# Fitting a minibinder to 8-oxo-dGTP diphosphatase

A methionine sits on a loop of 8-oxo-dGTP diphosphatase, offering a flexible, oily side chain to anything that docks there. The same site holds a cluster of aromatic rings and a proline followed by two helical alanines. Our starting design, a 93-residue minibinder, meets this surface mainly with its second and third helices.

The target sequence: MVLVVAAALYDQQGRVLLAQRPEGKSMAGLWEFPGGKVEAGETPEQALVRELEEELGIRVDENSLKPITFASFGYPDFHLLMPLFGCECWEGDLHPREGQSFAWVSPQDLHTYPAPAADIPLFDVLSGKTSDSE

The starting binder: MKFSKKEIKELEKLFKKNEDIQELLIFIKVDFKLGEGEGNEEIFDNSFRSFSKEELMAFYLGFKRSKDFPEEARKYLREILKELLKKFGLEIN

Here is the predicted structure of the unmutated complex.
Amino acid sequence: MVLVVAAALYDQQGRVLLAQRPEGKSMAGLWEFPGGKVEAGETPEQALVRELEEELGIRVDENSLKPITFASFGYPDFHLLMPLFGCECWEGDLHPREGQSFAWVSPQDLHTYPAPAADIPLFDVLSGKTSDSE
Amino acid sequence: MKFSKKEIKELEKLFKKNEDIQELLIFIKVDFKLGEGEGNEEIFDNSFRSFSKEELMAFYLGFKRSKDFPEEARKYLREILKELLKKFGLEIN
Repeated sequence: MVLVVAAALYDQQGRVLLAQRPEGKSMAGLWEFPGGKVEAGETPEQALVRELEEELGIRVDENSLKPITFASFGYPDFHLLMPLFGCECWEGDLHPREGQSFAWVSPQDLHTYPAPAADIPLFDVLSGKTSDSE
Repeated sequence: MKFSKKEIKELEKLFKKNEDIQELLIFIKVDFKLGEGEGNEEIFDNSFRSFSKEELMAFYLGFKRSKDFPEEARKYLREILKELLKKFGLEIN
């Protein structure tokens, strides 16, 4: 199982942070929630606190993280589980540490940003809209 | 295309440890699982075009040895890797 945590960081206006993958990385140009892979010996919350410091330079109390939803993609020999946590407060100045660009996005505008397919179910939940047009 | 035993060992190490290769594998698997892989081929193509010759060779070896890809993904991967490796004088079948 691959476990990847993600954060919905809220500003005071209720916008969430998306980070754009920089040139030179796989999937360059796509927008995603900050986060990363859970390593051995970590809880999901511990991994997210570590990733937010590494990527954004902020410190977050793991007890302040609020579970929102998760995405699950099952295959016979591969399974991706991606929990999304809400985060409304942090210490330090939020800044890109890995060459990414940022956008503060109102939840209803999330689907206007090109994103990895794995993030789309998370966008659905935060925006209150499904992208499944049936 | 044939590799020496030394080349195979080096490419296997690169495949396993290169974060960009491993991330792209996950993106491709998820997108094709969701039926959206064909709609994202330009983004995948651009990711592969940013790879070095050695990264492309490592991806090809890892792909050929893996049974984890759905058939639609395998078709796409054969086509893009054949195209890009040909630019380095390498041919895959």

Every structure and binding verdict here comes from computation, not experiment. A script picks replacements and applies them to the current lead, and they carry forward only if the candidate takes over that role.

1. In binder helix 2, F27 touches target R21, M27 and P116, K29 touches target F78, and V30 touches target F73 and A118. Does F27->E/K29->L/V30->I hurt binding? No, it is predicted to help, and this becomes the current lead. E27 hydrogen-bonds to the backbone of target A117 and A118, I30 adds contact with A117, and L29 rests on target Y75, although backbone bonds to that tyrosine disappear. Glutamate may suit the exposed amides at the start of the target helix, but no single replacement can take the credit.

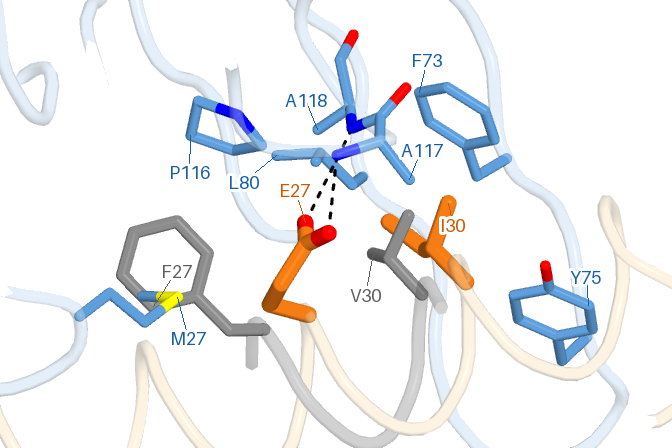
V30->I and F27->E beside target M27, F73, A117 and A118, with old side chains gray, new ones orange and target residues blue. Throughout, dashed lines are the polar contacts of just the one model drawn; the text follows the consensus of the predictions, so the two can differ.

2. Binder E27 holds those backbone bonds, L29 touches target Y75, and L34 grazes target F73 and A117. After E27->M/L29->K/L34->G, does binding go down? Yes, predicted binding falls sharply. No reliable bound arrangement emerges. Methionine cannot reproduce glutamate's hydrogen bonds, and glycine may loosen helix 2.

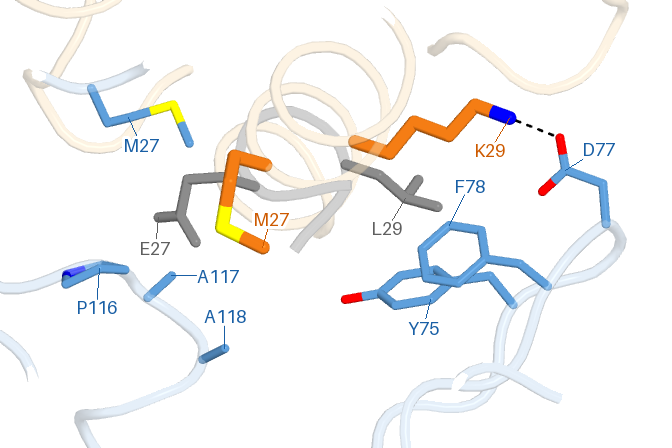
E27->M and L29->K near target M27, Y75, F78 and A117.

3. Binder E27 and I30 both meet the target's alanine pair, while loop residue D68 lies against target Y75, P76 and D77. Does the binder attach better after E27->F/I30->V/D68->Y? No, it is predicted to attach far less well. Its placement is uncertain, and either the two reversions or the bulkier loop residue could be responsible.

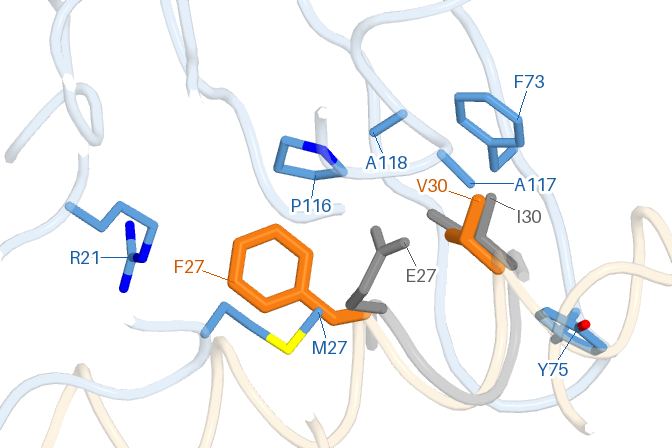
I30->V and E27->F near target R21, M27, F73 and A117.

4. Does K33->L, replacing a helix 2 lysine that lies against target Y75, hurt binding? Yes, badly, according to the prediction. The complex cannot be modelled with confidence, but shorter, branched leucine may fit the ring less well than lysine's long, charged chain.

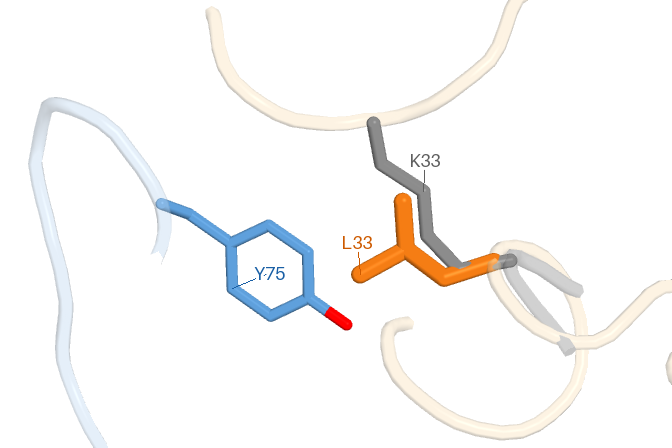
K33->L beside target Y75, with the candidate overlaid on the earlier design's pose.

5. Binder L24, in helix 2, touches target M27, I30 meets target F73 and the alanines, and D68 bonds to the backbone of target D77. Does binding drop after L24->F/I30->V/D68->T? Yes, computed binding goes down. There is no dependable structure to inspect, though trimming I30 may leave a gap in the packing.

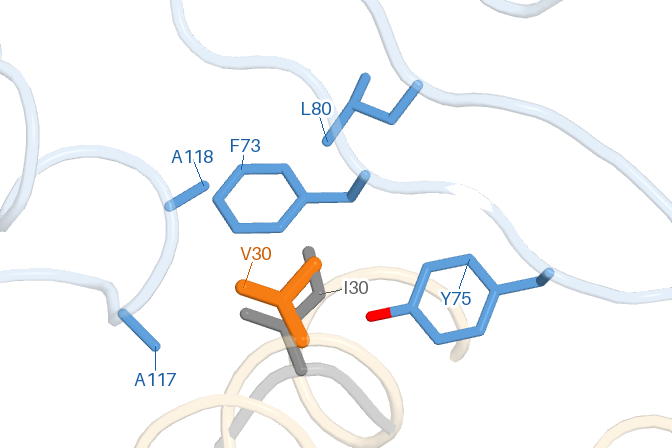
I30->V among target F73, Y75, L80, A117 and A118.

6. Binder D31 rests against target A117 from helix 2. Is attachment better after D31->A? Yes, modelled attachment improves, making this the current lead. A31 only brushes A117, while binder D20 gains a hydrogen bond to target S26 and binder D68 gains one to the backbone of target F78. Removing a negative charge near binder E27 and a nonpolar patch may be what helps.

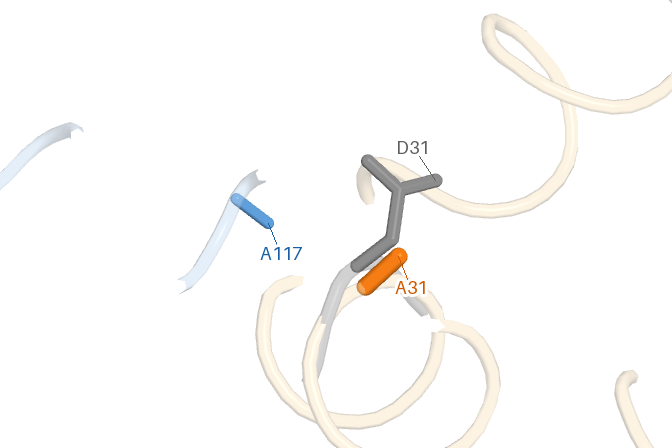
D31->A next to target A117.

7. Binder G62, in helix 4, has no consistent contact with the target. Does G62->A hurt binding? No, the prediction improves, and A62 joins the current lead. It makes no lasting contact either, so the interface does not explain the gain. Alanine favors helices more than glycine does and may steady the fold.

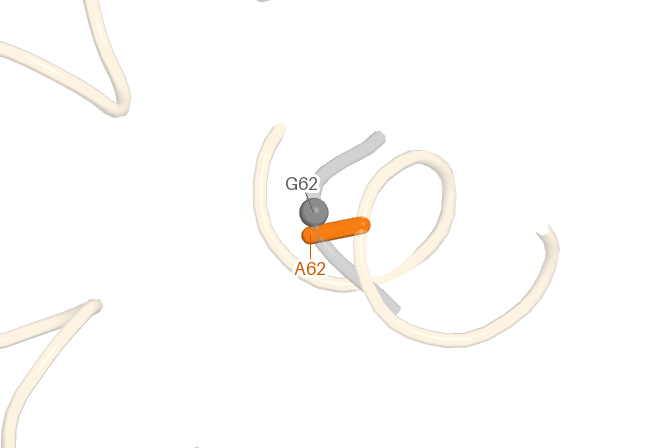
G62->A, with no target residue close enough to draw.

8. Binder N40, in helix 3, also lacks a regular partner on the target. Does binding go down after N40->Y? No, predicted binding goes up instead, and this becomes the current lead. Y40 nestles against target L30, P116 and A117 and hydrogen-bonds to the backbone of A115 and A117. Its ring probably fills unused space while carrying the hydroxyl within bonding reach.

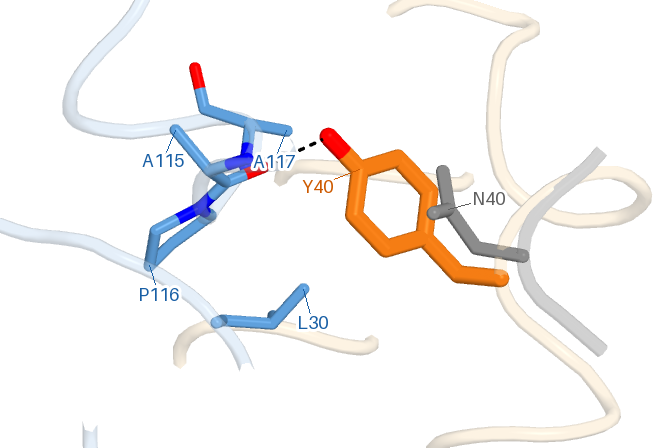
N40->Y beside target L30, A115, P116 and A117.

9. Does the binder attach better after Y40->I, which replaces that same ring against target L30, P116 and A117? No, computed attachment is much weaker. I40 makes no sustained contact, and binder L24 loses touch with target M27. Being hydrophobic is apparently not enough without tyrosine's reach or hydroxyl.

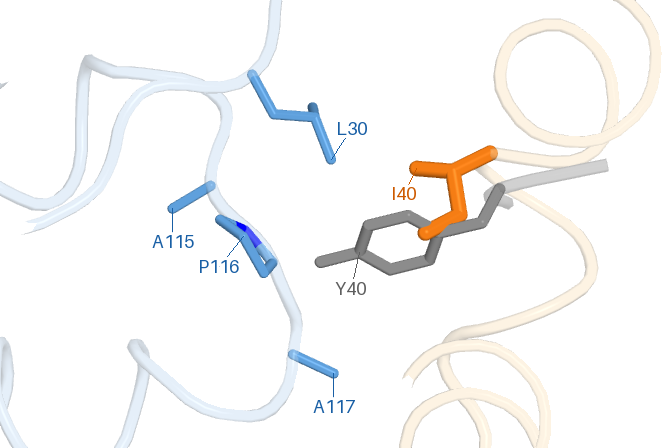
Y40->I beside target L30, A115, P116 and A117.

10. Binder I43, in helix 3, sits against target M27 and L30. Does I43->R hurt binding? Yes, the predicted loss is large. R43 keeps L30 but loses M27, and binder Y40 parts from target L30. New hydrogen bonds from helix 2 to target G74 and Y75 do not compensate, suggesting that this oily patch is a poor home for a charge.

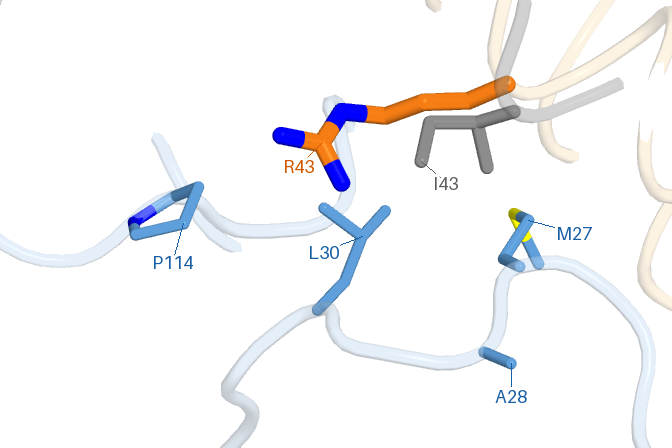
I43->R near target M27, A28, L30 and P114.

11. Binder I30 fits against target F73, A117 and A118. Does binding fall after I30->E? Yes, modelled binding falls steeply. E30 still touches F73 and hydrogen-bonds to target Y75, but it loses both alanines. Partly burying a carboxylate likely costs more than the new bond repays.

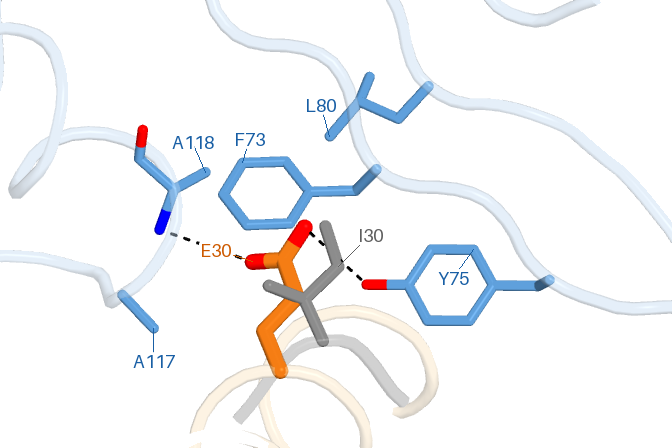
I30->E among target F73, Y75, A117 and A118.

12. Does K33->M, at the binder lysine lying along target Y75, improve attachment? No, the binder is expected to attach less well. M33 still touches the ring, but binder D68 loses its bond to the backbone of target D77. Together with the leucine result, this suggests that a long, unbranched chain helps and that lysine's charged tip adds something more.

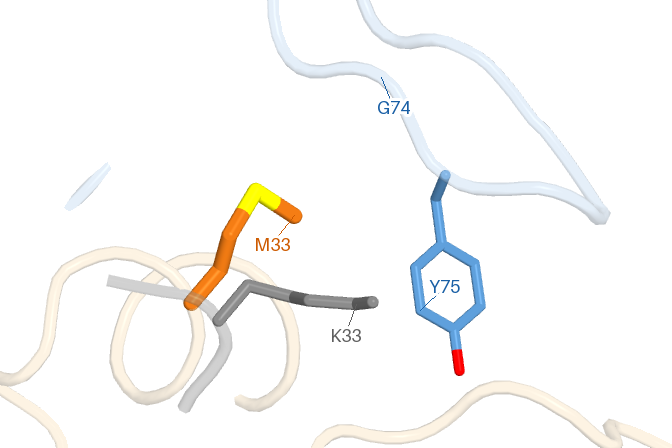
K33->M beside target G74 and Y75.

13. Does I43->P, at the binder's contact with target M27 and L30, hurt binding? Yes, predicted binding suffers severely. No trustworthy complex results. Proline lacks a backbone amide hydrogen and may distort helix 3, which also carries Y40.

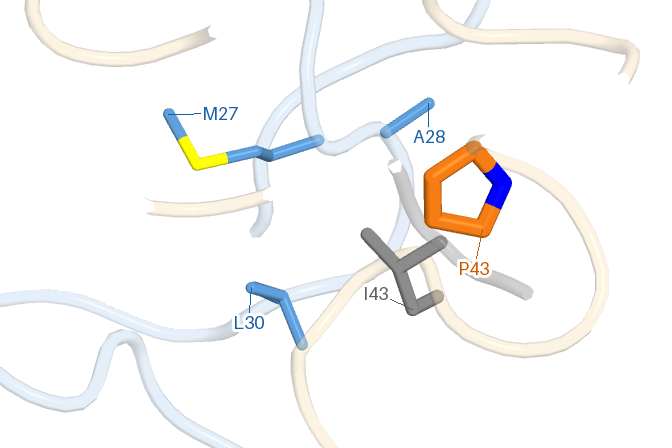
I43->P near target M27, A28 and L30, with the candidate overlaid on the earlier design's pose.

14. Binder F51 touches target S26 from a loop. Does binding go down after F51->Y? No, computed binding stays about level, and the current lead keeps F51. Y51 only skims S26, which suggests a peripheral contact with room for an added hydroxyl.

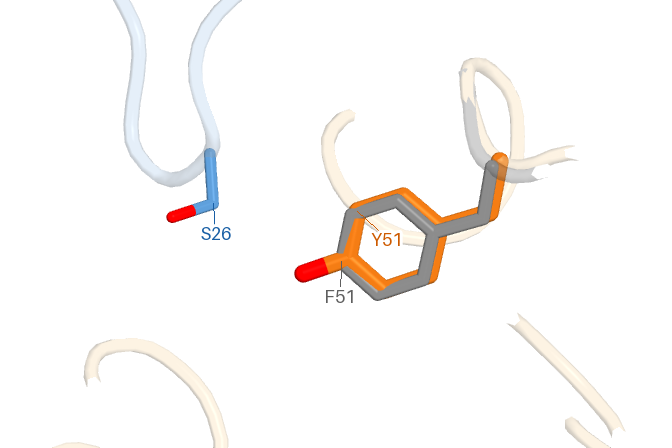
F51->Y next to target S26.

15. Binder S47, in helix 3, touches target S26 and hydrogen-bonds to the backbone of target M27. Does the binder attach better after S47->H? No, predicted attachment is far poorer. H47 still touches S26 but loses the bond, and the salt bridge from binder D20 to target R21 disappears. Despite new contacts elsewhere, histidine seems too bulky for this close approach to the loop.

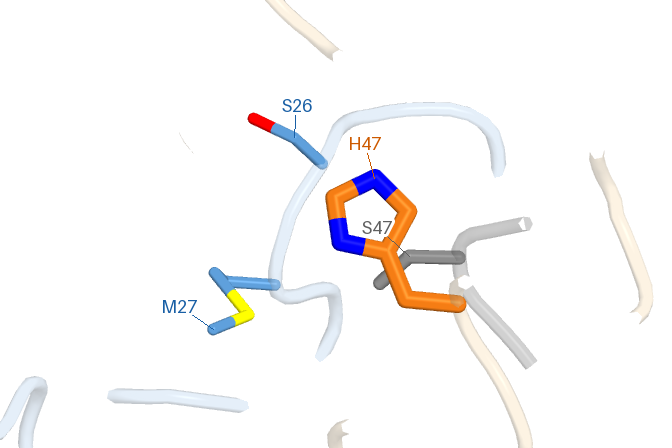
S47->H beside target S26 and M27.

16. Binder K9, in helix 1, has no stable target contact, whereas E27 bonds to the target's alanine pair and I30 packs against that pair and target F73. Does K9->E/E27->M/I30->Y hurt binding? Yes, heavily, in the model. The docking is too uncertain to read, but lost hydrogen bonds and crowding by tyrosine are both plausible causes.

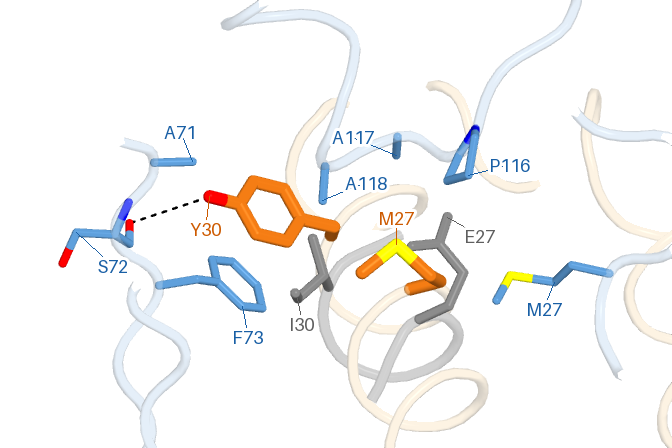
I30->Y and E27->M near target M27, F73, A117 and A118.

17. Along binder helix 2, I26 touches target F78, L29 touches target Y75 and F78, and I30 meets target F73 and the alanines. Does binding decline after I26->W/L29->P/I30->T? Yes, it is predicted to decline. W26 spreads across target V2, V4, K37, F78 and L80, P29 keeps Y75, and T30 retains its neighbors while hydrogen-bonding to Y75. Helix strain from proline, or polarity at position 30, may outweigh the broader contact.

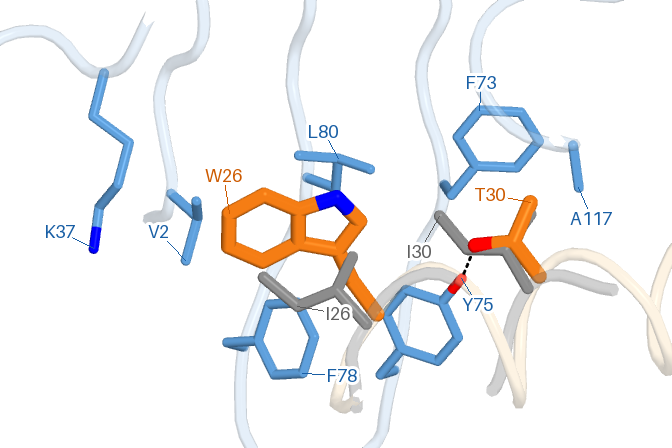
I30->T and I26->W near target K37, F73, Y75, F78 and L80.

The best design overall is candidate 8, which carries F27->E/K29->L/V30->I/D31->A/N40->Y/G62->A. It is predicted to bind far better than the start, with a confidently modelled interface.

Its sequence: MKFSKKEIKELEKLFKKNEDIQELLIEILIAFKLGEGEGYEEIFDNSFRSFSKEELMAFYLAFKRSKDFPEEARKYLREILKELLKKFGLEIN

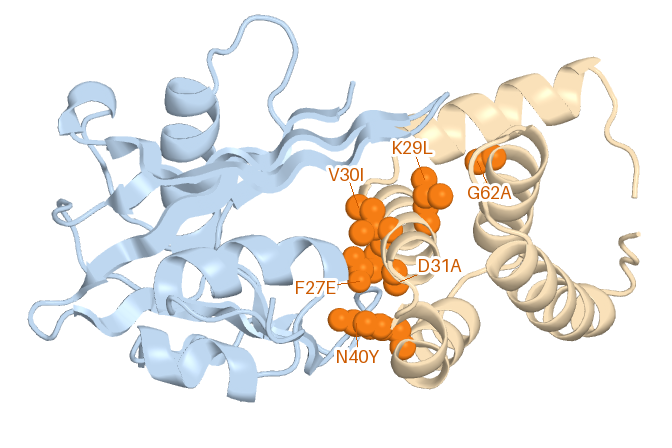
The final complex, with the target pale blue, the binder pale orange and side chains that differ from the start as orange spheres.

What does this target want from a binder? The predictions favor hydrogen bonds to its backbone around A115 to A118, supplied by a glutamate at binder position 27 and a tyrosine at 40. The case for tyrosine is cleaner, since the glutamate only ever changes alongside other residues. They also favor medium-sized hydrophobic side chains: binder I30 against target F73 and the alanines, and binder I43 against target M27 and L30.

Around that core, the models prefer a small hydrogen-bonding serine at binder position 47, a lysine at 33 along target Y75, and alanines at 31 and, away from the interface, 62. They argue against charge at binder positions 30 and 43, bulk at 47, a short aliphatic chain at 40 and, probably, proline in either contact helix. Extra contacts appear to be worth having only when the existing packing and backbone bonds survive.